# Editing an antibody against the mouse TNFRSF10B death domain

The target is the death domain of mouse tumor necrosis factor receptor superfamily member 10B. The binder, an antibody Fv, starts out facing the end of a helix and the loop that follows it.

Target sequence: KFIFEYCSDIVPFDSWNRLMRQLGLTDNQIQMVKAETLVTREALYQMLLKWRHQTGRSASINHLLDALEAVEERDAMEKIEDYA

Starting antibody: VH: QVQLVQSGAEVKKPGSSVKVSCKASGGISDNLIIGWVRQAPGQGLEWVGSVNLDAGNTNYARKFQGRVTITADKSSNIAYMELTSLRFEDTAVYYCAREKLGPPYYYYYLGSWYLDVWGQGTTVTVSS VL: QSALTQPPSASGSPGQSVTISCTGTYNDVGDIGLVSWYQQHAGKVPKLMIFEVSKRPSGVPDRFSGSKSGNTASLTVSGLQAEDEADYYCSSDLQRPGVEVFGGGTKLTVL

Structure prediction before any mutation:
């Protein structure tokens, strides 16, 4: 199971937009992914893929962990850190 | 299919700069990332940096930080790599290539990275 | 300095199998990651032969195969042919700042 799929399980839905903005996606990008994605839990996975493709080699687990902390999702951050 | 065509060979003096272009054509998708790889005569491959043609994000190898600037012209699908304060050891073939990245793998967290489409190369010769 | 070590050369006779290794030297986890392999004939551009350890791009013959065990990845060329004579590079992005992503290369000679 890819780490991004695990994120869909453990990051609270209400934090998804804030997380993806913290990682550098625009609101338009976020809404486009949501509009293109039929299953709600798949949207975060697709947004994380977009982040990685947009950002290149700088998109790392450490950057994801920092973003989770910045949006006050420390419980999710710790679970991802232990999972990796 | 995506094709990458680079600008022609350059001969430069030490201390000057060079700007190499890489034009993408064909089936260009969103977030096309163009990486730059150089190869000095008789030596191996060395990653220089990259740019996302849509978003403009750049990444640079530490060795080149401060001397390299990678830019993109989104409207023409051209990436540029400019290297300044040229030295004799910068003599190399400079390739552009499409970077592909996968998501972090569950037990590796590092994700995949590879170069699947390559330009023809641009020879840069630094001589006095 | 490369974080991936390859032997500088390898050789084999036509029809034989040759394996080229790629070992991580800068990885506290003991895992080389998702390695890709590139073939480069003299004077030509590199070509992706293997990605994500063992996957072949369309058009790459199945006599090229990749594998890994912990901190070492391997490229195996079976049924060796004269045109396989080239330089081979492994690559892995270990997401460490300043670390080169390419191995030093292996010159494969067909005897």
């Amino acid at each position: 199971k890819f780490i991004f799929e695990y994120c869909s399980d453990i990051v609270p839905f209400d934090s998804w937009n804030r997380l993806m903005r913290q990682l550098g996606l625009t609101d338009n990008q976020i809404q486009m992914v949501k509009a293109e994605t039929l299953v709600t839990r798949e949207a975060l996975y697709q947004m994380l893929l977009k982040w990685r493709h947009q950002t290149g080699r700088s998109a790392s687990i450490n950057h994801l962990l920092d973003a989770l902390e910045a949006v006050e999702e420390r419980d999710a951050m710790e679970k991802i850190e232990d999972y990796a | 299919q995506v094709q990458l065509v680079q600008s022609g060979a350059e001969v430069k003096k030490p201390g000057s700069s060079v700007k190499v272009s890489c034009k993408a054509s064909g089936g260009i998708s969103d977030n096309l990332i163009i990486g730059w790889v150089r190869q000095a005569p008789g030596q191996g491959l060395e990653w220089v940096g990259s740019v996302n043609l849509d978003a403009g994000n750049t990444n640079y190898a530490r060795k080149f930080q401060g001397r390299v600037t990678i830019t993109a012209d989104k409207s023409s699908n051209i990436a540029y790599m400019e290297l300044t304060s040229l030295r004799f050891e910068d003599t190399a073939v400079y390739y552009c290539a499409r970077e592909k990245l996968g998501p972090p793998y569950y037990y590796y967290y590092l994700g995949s990275w590879y170069l699947d489409v390559w330009g023809q190369g641009t020879t840069v010769t630094v001589s006095s | 300095q490369s974080a991936l070590t390859q032997p500088p050369s390898a050789s084999g006779s036509p029809g034989q199998s040759v394996t080229i290794s790629c070992t991580g030297t800068y990885n506290d986890v003991g895992d080389i990651g998702l390695v890709s392999w590139y073939q480069q004939h003299a004077g030509k551009v590199p070509k992706l032969m293997i990605f994500e350890v063992s996957k072949r791009p369309s058009g790459v013959p199945d006599r090229f195969s990749g594998s890994k065990s912990g901190n070492t990845a391997s490229l195996t060329v079976s049924g060796l042919q004269a045109e396989d004579e080239a330089d081979y590079y492994c690559s892995s992005d270990l997401q460490r700042p300043g670390v080169e992503v390419f191995g030093g290369g292996t010159k494969l000679t067909v005897l």

Antibody residues carry H: for the heavy chain or L: for the light chain, and target residues have no prefix. Numbering runs sequentially along each chain rather than following an antibody scheme. All structures and binding changes here are computed, not measured.

At the start, H:W47 and H:W113 rest against R57, which forms a salt bridge with L:D93. CDR-H2 lies along Q54, T55 and S58, while CDR-H3 reaches R52. Each variant is built on the current lead, the best design so far, and compared with it.

## 1. H:L101N

The H:L101N variant is predicted to bind less tightly than the starting design and is set aside. This CDR-H3 leucine rests against R52. Asparagine keeps that contact and adds G56 and a backbone hydrogen bond to H53, but H:L110 loses its backbone hydrogen bond to R52 and H:N57 leaves T55. The losses nearby may outweigh the local gains.

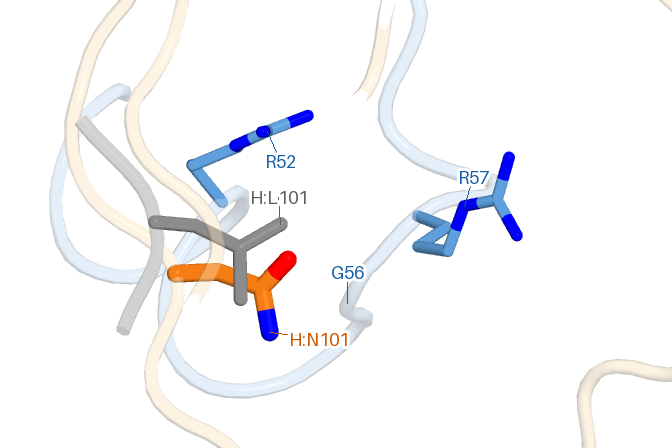
H:L101N beside R52, G56 and R57, with the old side chain gray, the new one orange and target residues blue. Each close-up shows one of several predicted models, with close polar atoms joined by dashes; only those that persist from model to model count as bonds in the text.

## 2. H:N57Q

The computed consequence of H:N57Q is weaker binding, so the current lead stands. The CDR-H2 asparagine lies against Q54 and T55. Glutamine carries the same amide one carbon farther out, which might spoil a close fit, but the variant cannot be placed reliably enough to tell.

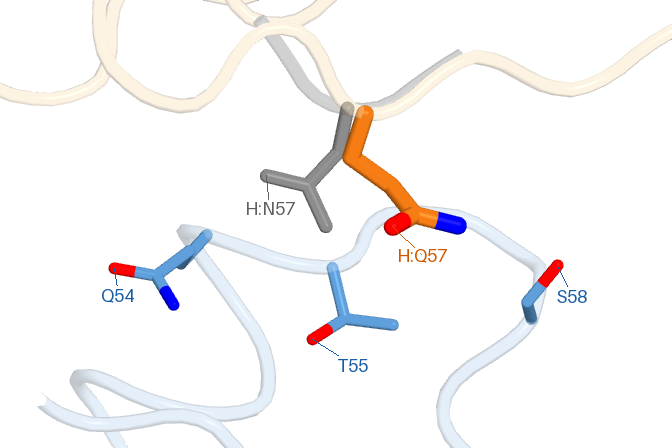
H:N57Q with target residues Q54, T55 and S58.

## 3. L:D93E and L:P97Y

With L:D93E and L:P97Y in CDR-L3, the antibody is expected to bind better, and both edits carry forward. The longer acid forms its salt bridge with R52 instead of R57. Tyrosine grazes R57, S60 and N62, where proline had no lasting contact.

The antibody also shifts on the target: H:I33 meets G56, L:R96 meets N62, and H:N59 hydrogen-bonds to the R57 backbone. The benefit may come from this repositioning, and neither edit can be credited alone.

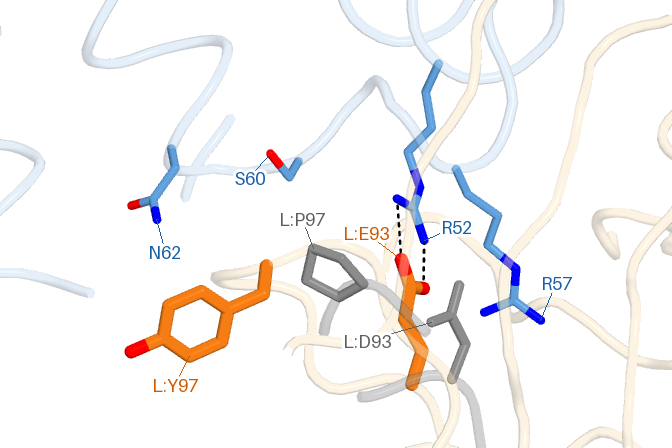
L:D93E and L:P97Y with target residues R52, R57, S60 and N62.

## 4. H:N59Y and H:L101F

The predicted effect of H:N59Y with H:L101F is detrimental, and both are dropped. In CDR-H2, tyrosine still touches R57 and S58 but lacks asparagine's hydrogen bond to the R57 backbone. Phenylalanine meets R52 and H53 as leucine does, while H:I33 slips off G56. The missing hydrogen bond is a plausible cause, though the paired edits prevent a firm assignment.

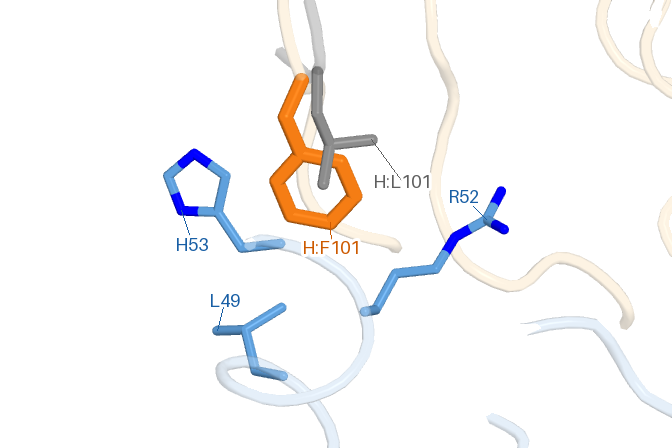
H:L101F with target residues L49, R52 and H53.

## 5. H:L101I

The H:L101I variant binds about as well in the model, so leucine stays. Isoleucine covers the same R52 and H53, and H:N57 gains a hydrogen bond to the T55 backbone without evident benefit. A similarly sized aliphatic side chain seems to serve equally well here.

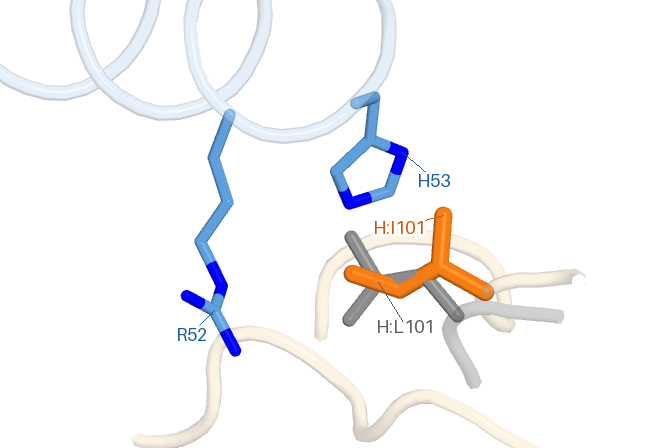
H:L101I with target residues R52 and H53.

## 6. H:S50R

The H:S50R variant is predicted to bind far less tightly than the current lead and is discarded. The small CDR-H2 serine only brushes R57, and the arginine variant has no dependable modelled position. Crowding and charge repulsion near R57 are reasonable guesses, with no contacts to confirm them.

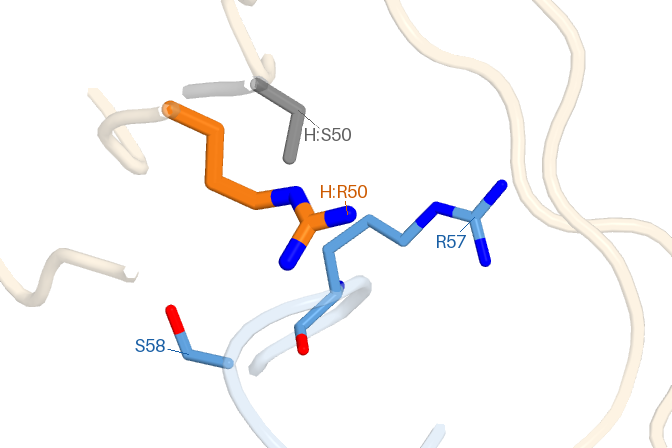
H:S50R with target residues R57 and S58.

## 7. H:E99D

The modelled consequence of H:E99D is stronger binding, and this variant becomes the current lead. In CDR-H3, aspartate keeps the salt bridge to R57 without lying against it as glutamate does.

H:N57 now touches Q54, while H:N59 and the H:T58 backbone hydrogen-bond to S58. In exchange, H:N31 leaves Q54, H:I33 leaves G56, and H:N59 releases the R57 backbone. The shorter acid may hold R57 at a distance that lets CDR-H2 settle better.

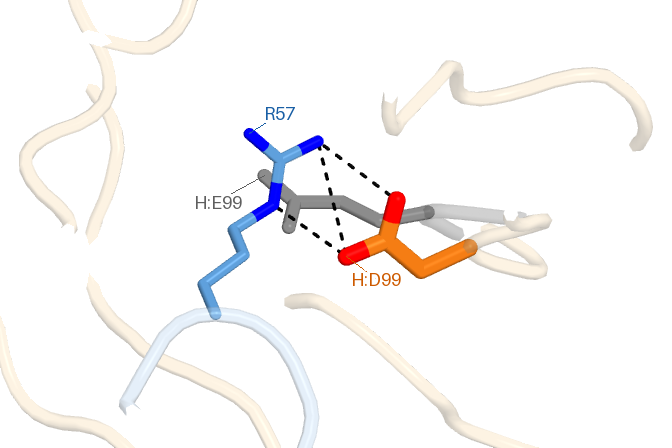
H:E99D with target residue R57.

## 8. H:Y107Q and H:L115M

With H:Y107Q and H:L115M in CDR-H3, the antibody is expected to bind worse, so neither is kept. The tyrosine ring leans on K1 and F2, whereas glutamine finds no stable partner. Methionine, like leucine, only skims R57. H:I33 regains G56, but CDR-H2 loses its hydrogen bonds to S58 and the H:N57 contact with Q54. Removing the ring looks the likelier cause, although it is not tested alone.

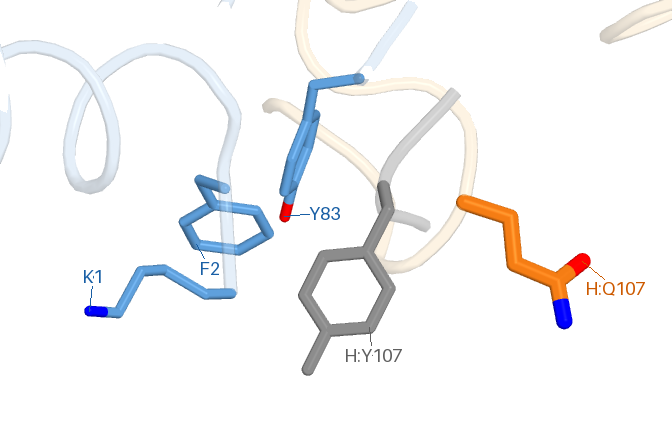
H:Y107Q with target residues K1, F2 and Y83.

## 9. H:P104L and L:E93D

The computed effect of H:P104L with L:E93D is neutral, and the current lead is unchanged. Leucine gives up the CDR-H3 proline's contacts with F2 and L49. Aspartate loses the R52 salt bridge and merely grazes R57. Elsewhere, the L:R96 backbone gains a hydrogen bond to N62, while H:T58 loses its bond to S58. The contacts do not explain why these losses cost so little.

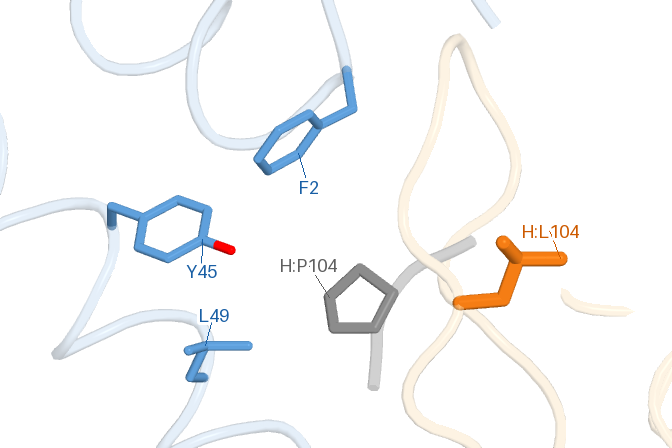
H:P104L with target residues F2, Y45 and L49.

## 10. H:T58A

The H:T58A variant binds worse in the model and is not retained. This CDR-H2 threonine hydrogen-bonds to S58 through its backbone. Alanine has the same backbone atoms, yet scarcely reaches S58. H:N59 also loses its S58 bond, and H:N57 leaves Q54 and T55. Threonine's branched side chain may therefore help by holding the segment in shape.

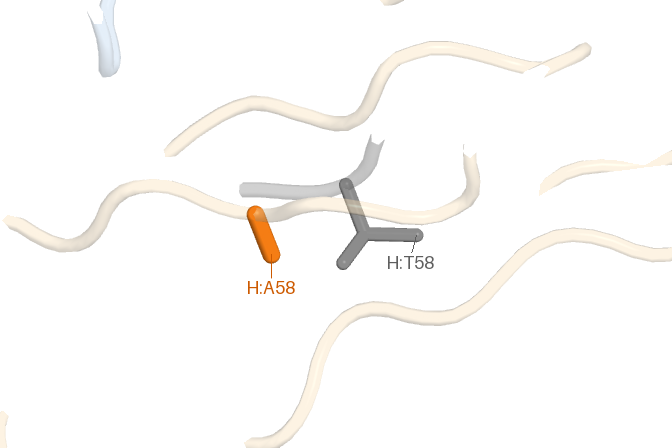
H:T58A, with no target residue near enough to draw.

## 11. H:I33F and L:Y97D

The variant carrying H:I33F and L:Y97D is predicted to bind less tightly than the current lead and is dropped. In CDR-H1, isoleucine brushes H53 and G56, while phenylalanine presses against T55 and G56. The light-chain aspartate, like tyrosine, stays marginal near S60 and N62, also grazing R57. L:R96 gains backbone hydrogen bonds to S60 and N62, but H:P104 leaves L49. These mixed changes identify no clear cause.

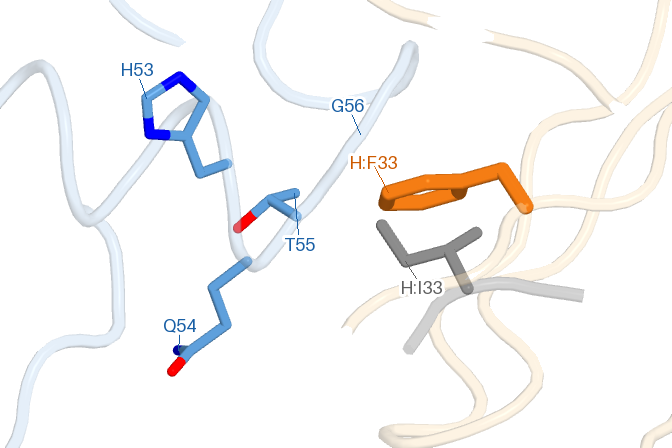
H:I33F with target residues H53, Q54, T55 and G56.

## 12. H:Y106F

The expected consequence of H:Y106F is preserved binding, and the current lead keeps tyrosine. Either CDR-H3 ring makes only glancing contact with F2, suggesting that the hydroxyl contributes little.

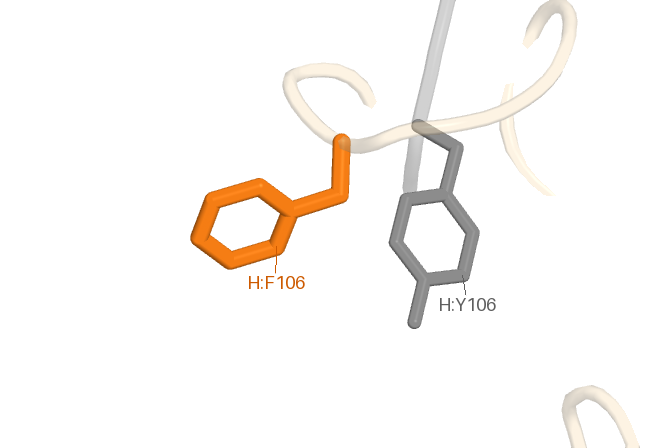
H:Y106F, with no target residue close enough to show.

## 13. H:W113F

With H:W113F in place, the antibody is predicted to bind better, and the edit joins the current lead. Both rings sit against R52, G56 and R57 from CDR-H3. The gains appear elsewhere: H:Y105 reaches F2, and the L:R96 backbone hydrogen-bonds to N62. A smaller ring may cover the same patch while letting its neighbors approach more closely.

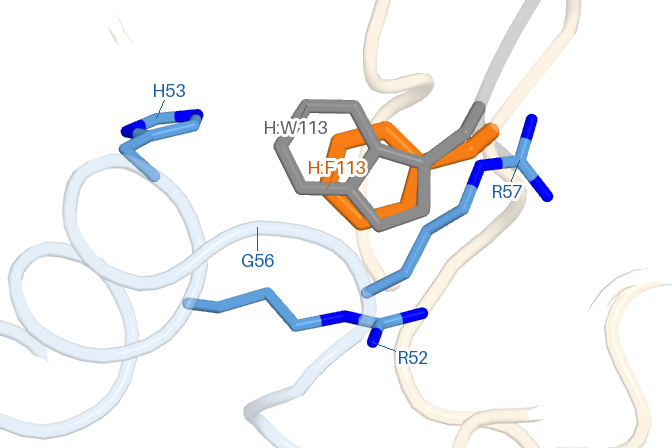
H:W113F with target residues R52, H53, G56 and R57.

## 14. H:N31Y and H:I33N

The modelled effect of H:N31Y with H:I33N, both in CDR-H1, is unfavorable, so neither carries forward. Tyrosine adds Q54 to the existing H53 contact, and the new asparagine remains peripheral around H53, T55 and G56. H:N59 and H:D99 gain packing against R57, as does H:Y108 against F2. However, H:A55 and H:N57 leave Q54, and H:N59 loses its S58 bond. Tyrosine may compete with CDR-H2 for Q54, though either edit could be responsible.

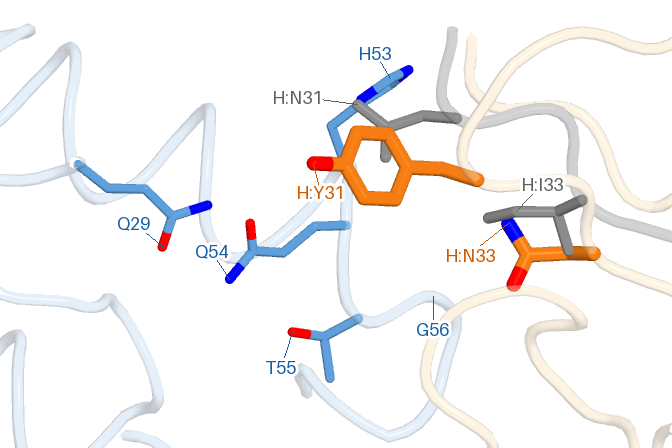
H:N31Y and H:I33N with target residues Q29, H53, Q54, T55 and G56.

## 15. H:N59W and H:Y107V

The variant with H:N59W and H:Y107V is computed to bind worse and is set aside. Tryptophan touches S58 without asparagine's hydrogen bond. Valine only skims K1, F2 and Y83, whereas tyrosine rests on K1 and F2 and pairs its backbone with that of I3. H:N57 also leaves T55. New hydrogen bonds from H:N52 to the H53 backbone and from the H:F113 backbone to R57 apparently fail to compensate.

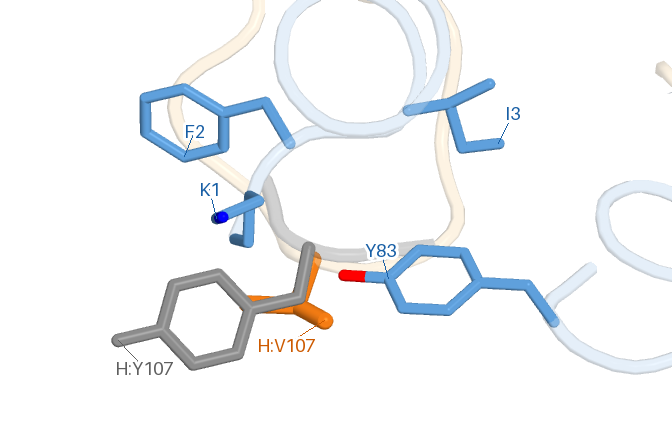
H:Y107V with target residues K1, F2, I3 and Y83.

## 16. H:D99E

The H:D99E variant is predicted to bind far less tightly than the current lead, so aspartate stays. The R57 salt bridge survives, but H:A55 and H:N57 leave Q54, and H:P104 leaves F4. Together with variant 7, this suggests that the acid's length controls how the surrounding loops sit, even when its charge is unchanged.

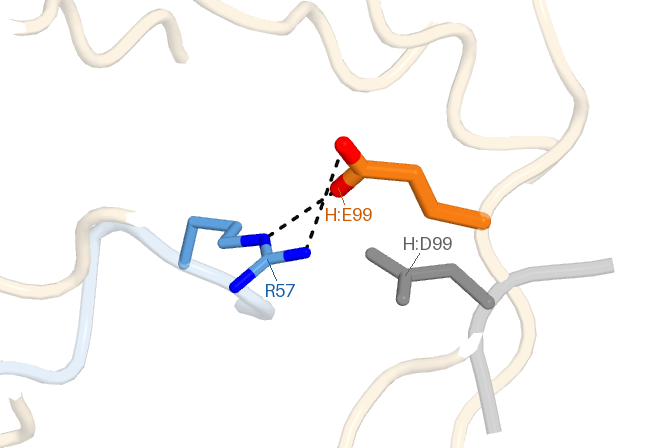
H:D99E with target residue R57.

## What the predictions favor

The best design is variant 13, which carries L:D93E, L:P97Y, H:E99D and H:W113F. It is predicted to bind far better than the start, with a confidently modelled interface.

Final antibody: VH: QVQLVQSGAEVKKPGSSVKVSCKASGGISDNLIIGWVRQAPGQGLEWVGSVNLDAGNTNYARKFQGRVTITADKSSNIAYMELTSLRFEDTAVYYCARDKLGPPYYYYYLGSFYLDVWGQGTTVTVSS VL: QSALTQPPSASGSPGQSVTISCTGTYNDVGDIGLVSWYQQHAGKVPKLMIFEVSKRPSGVPDRFSGSKSGNTASLTVSGLQAEDEADYYCSSELQRYGVEVFGGGTKLTVL

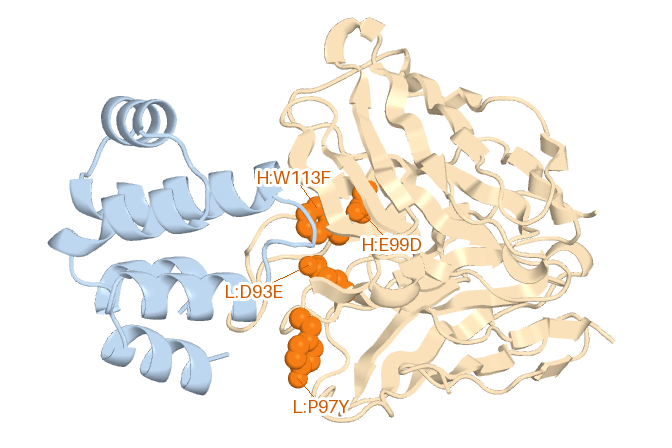
The final complex, with the target pale blue, the antibody pale orange and side chains that differ from the start as orange spheres.

The predicted interface centers on R52 and R57. Acids at H:D99 and L:E100 pair with R57, H:W47 rests against it, and H:F113 spans both arginines. The clearest preferences are for compact side chains here: aspartate over glutamate at H:99, and phenylalanine over tryptophan at H:113. Leucine or isoleucine suits H:101, beside R52 and H53. L:E93 pairs with R52, although variant 9 suggests that this bridge may be dispensable.

Around this center, the predictions favor keeping H:N57, H:T58 and probably H:N59 to fit Q54, T55 and S58. An aromatic H:Y107 appears useful against K1 and F2, on the evidence of paired edits. H:L110 nestles among I3, F4, R52, S60 and I61, and the CDR-L3 backbone bonds to I61 and N62, though no edit tests these contacts directly.

The predictions argue against arginine at H:50, asparagine at H:101 and, less certainly, large rings at H:59. They also discourage adding local contacts at the expense of the fit between CDR-H2 and the target.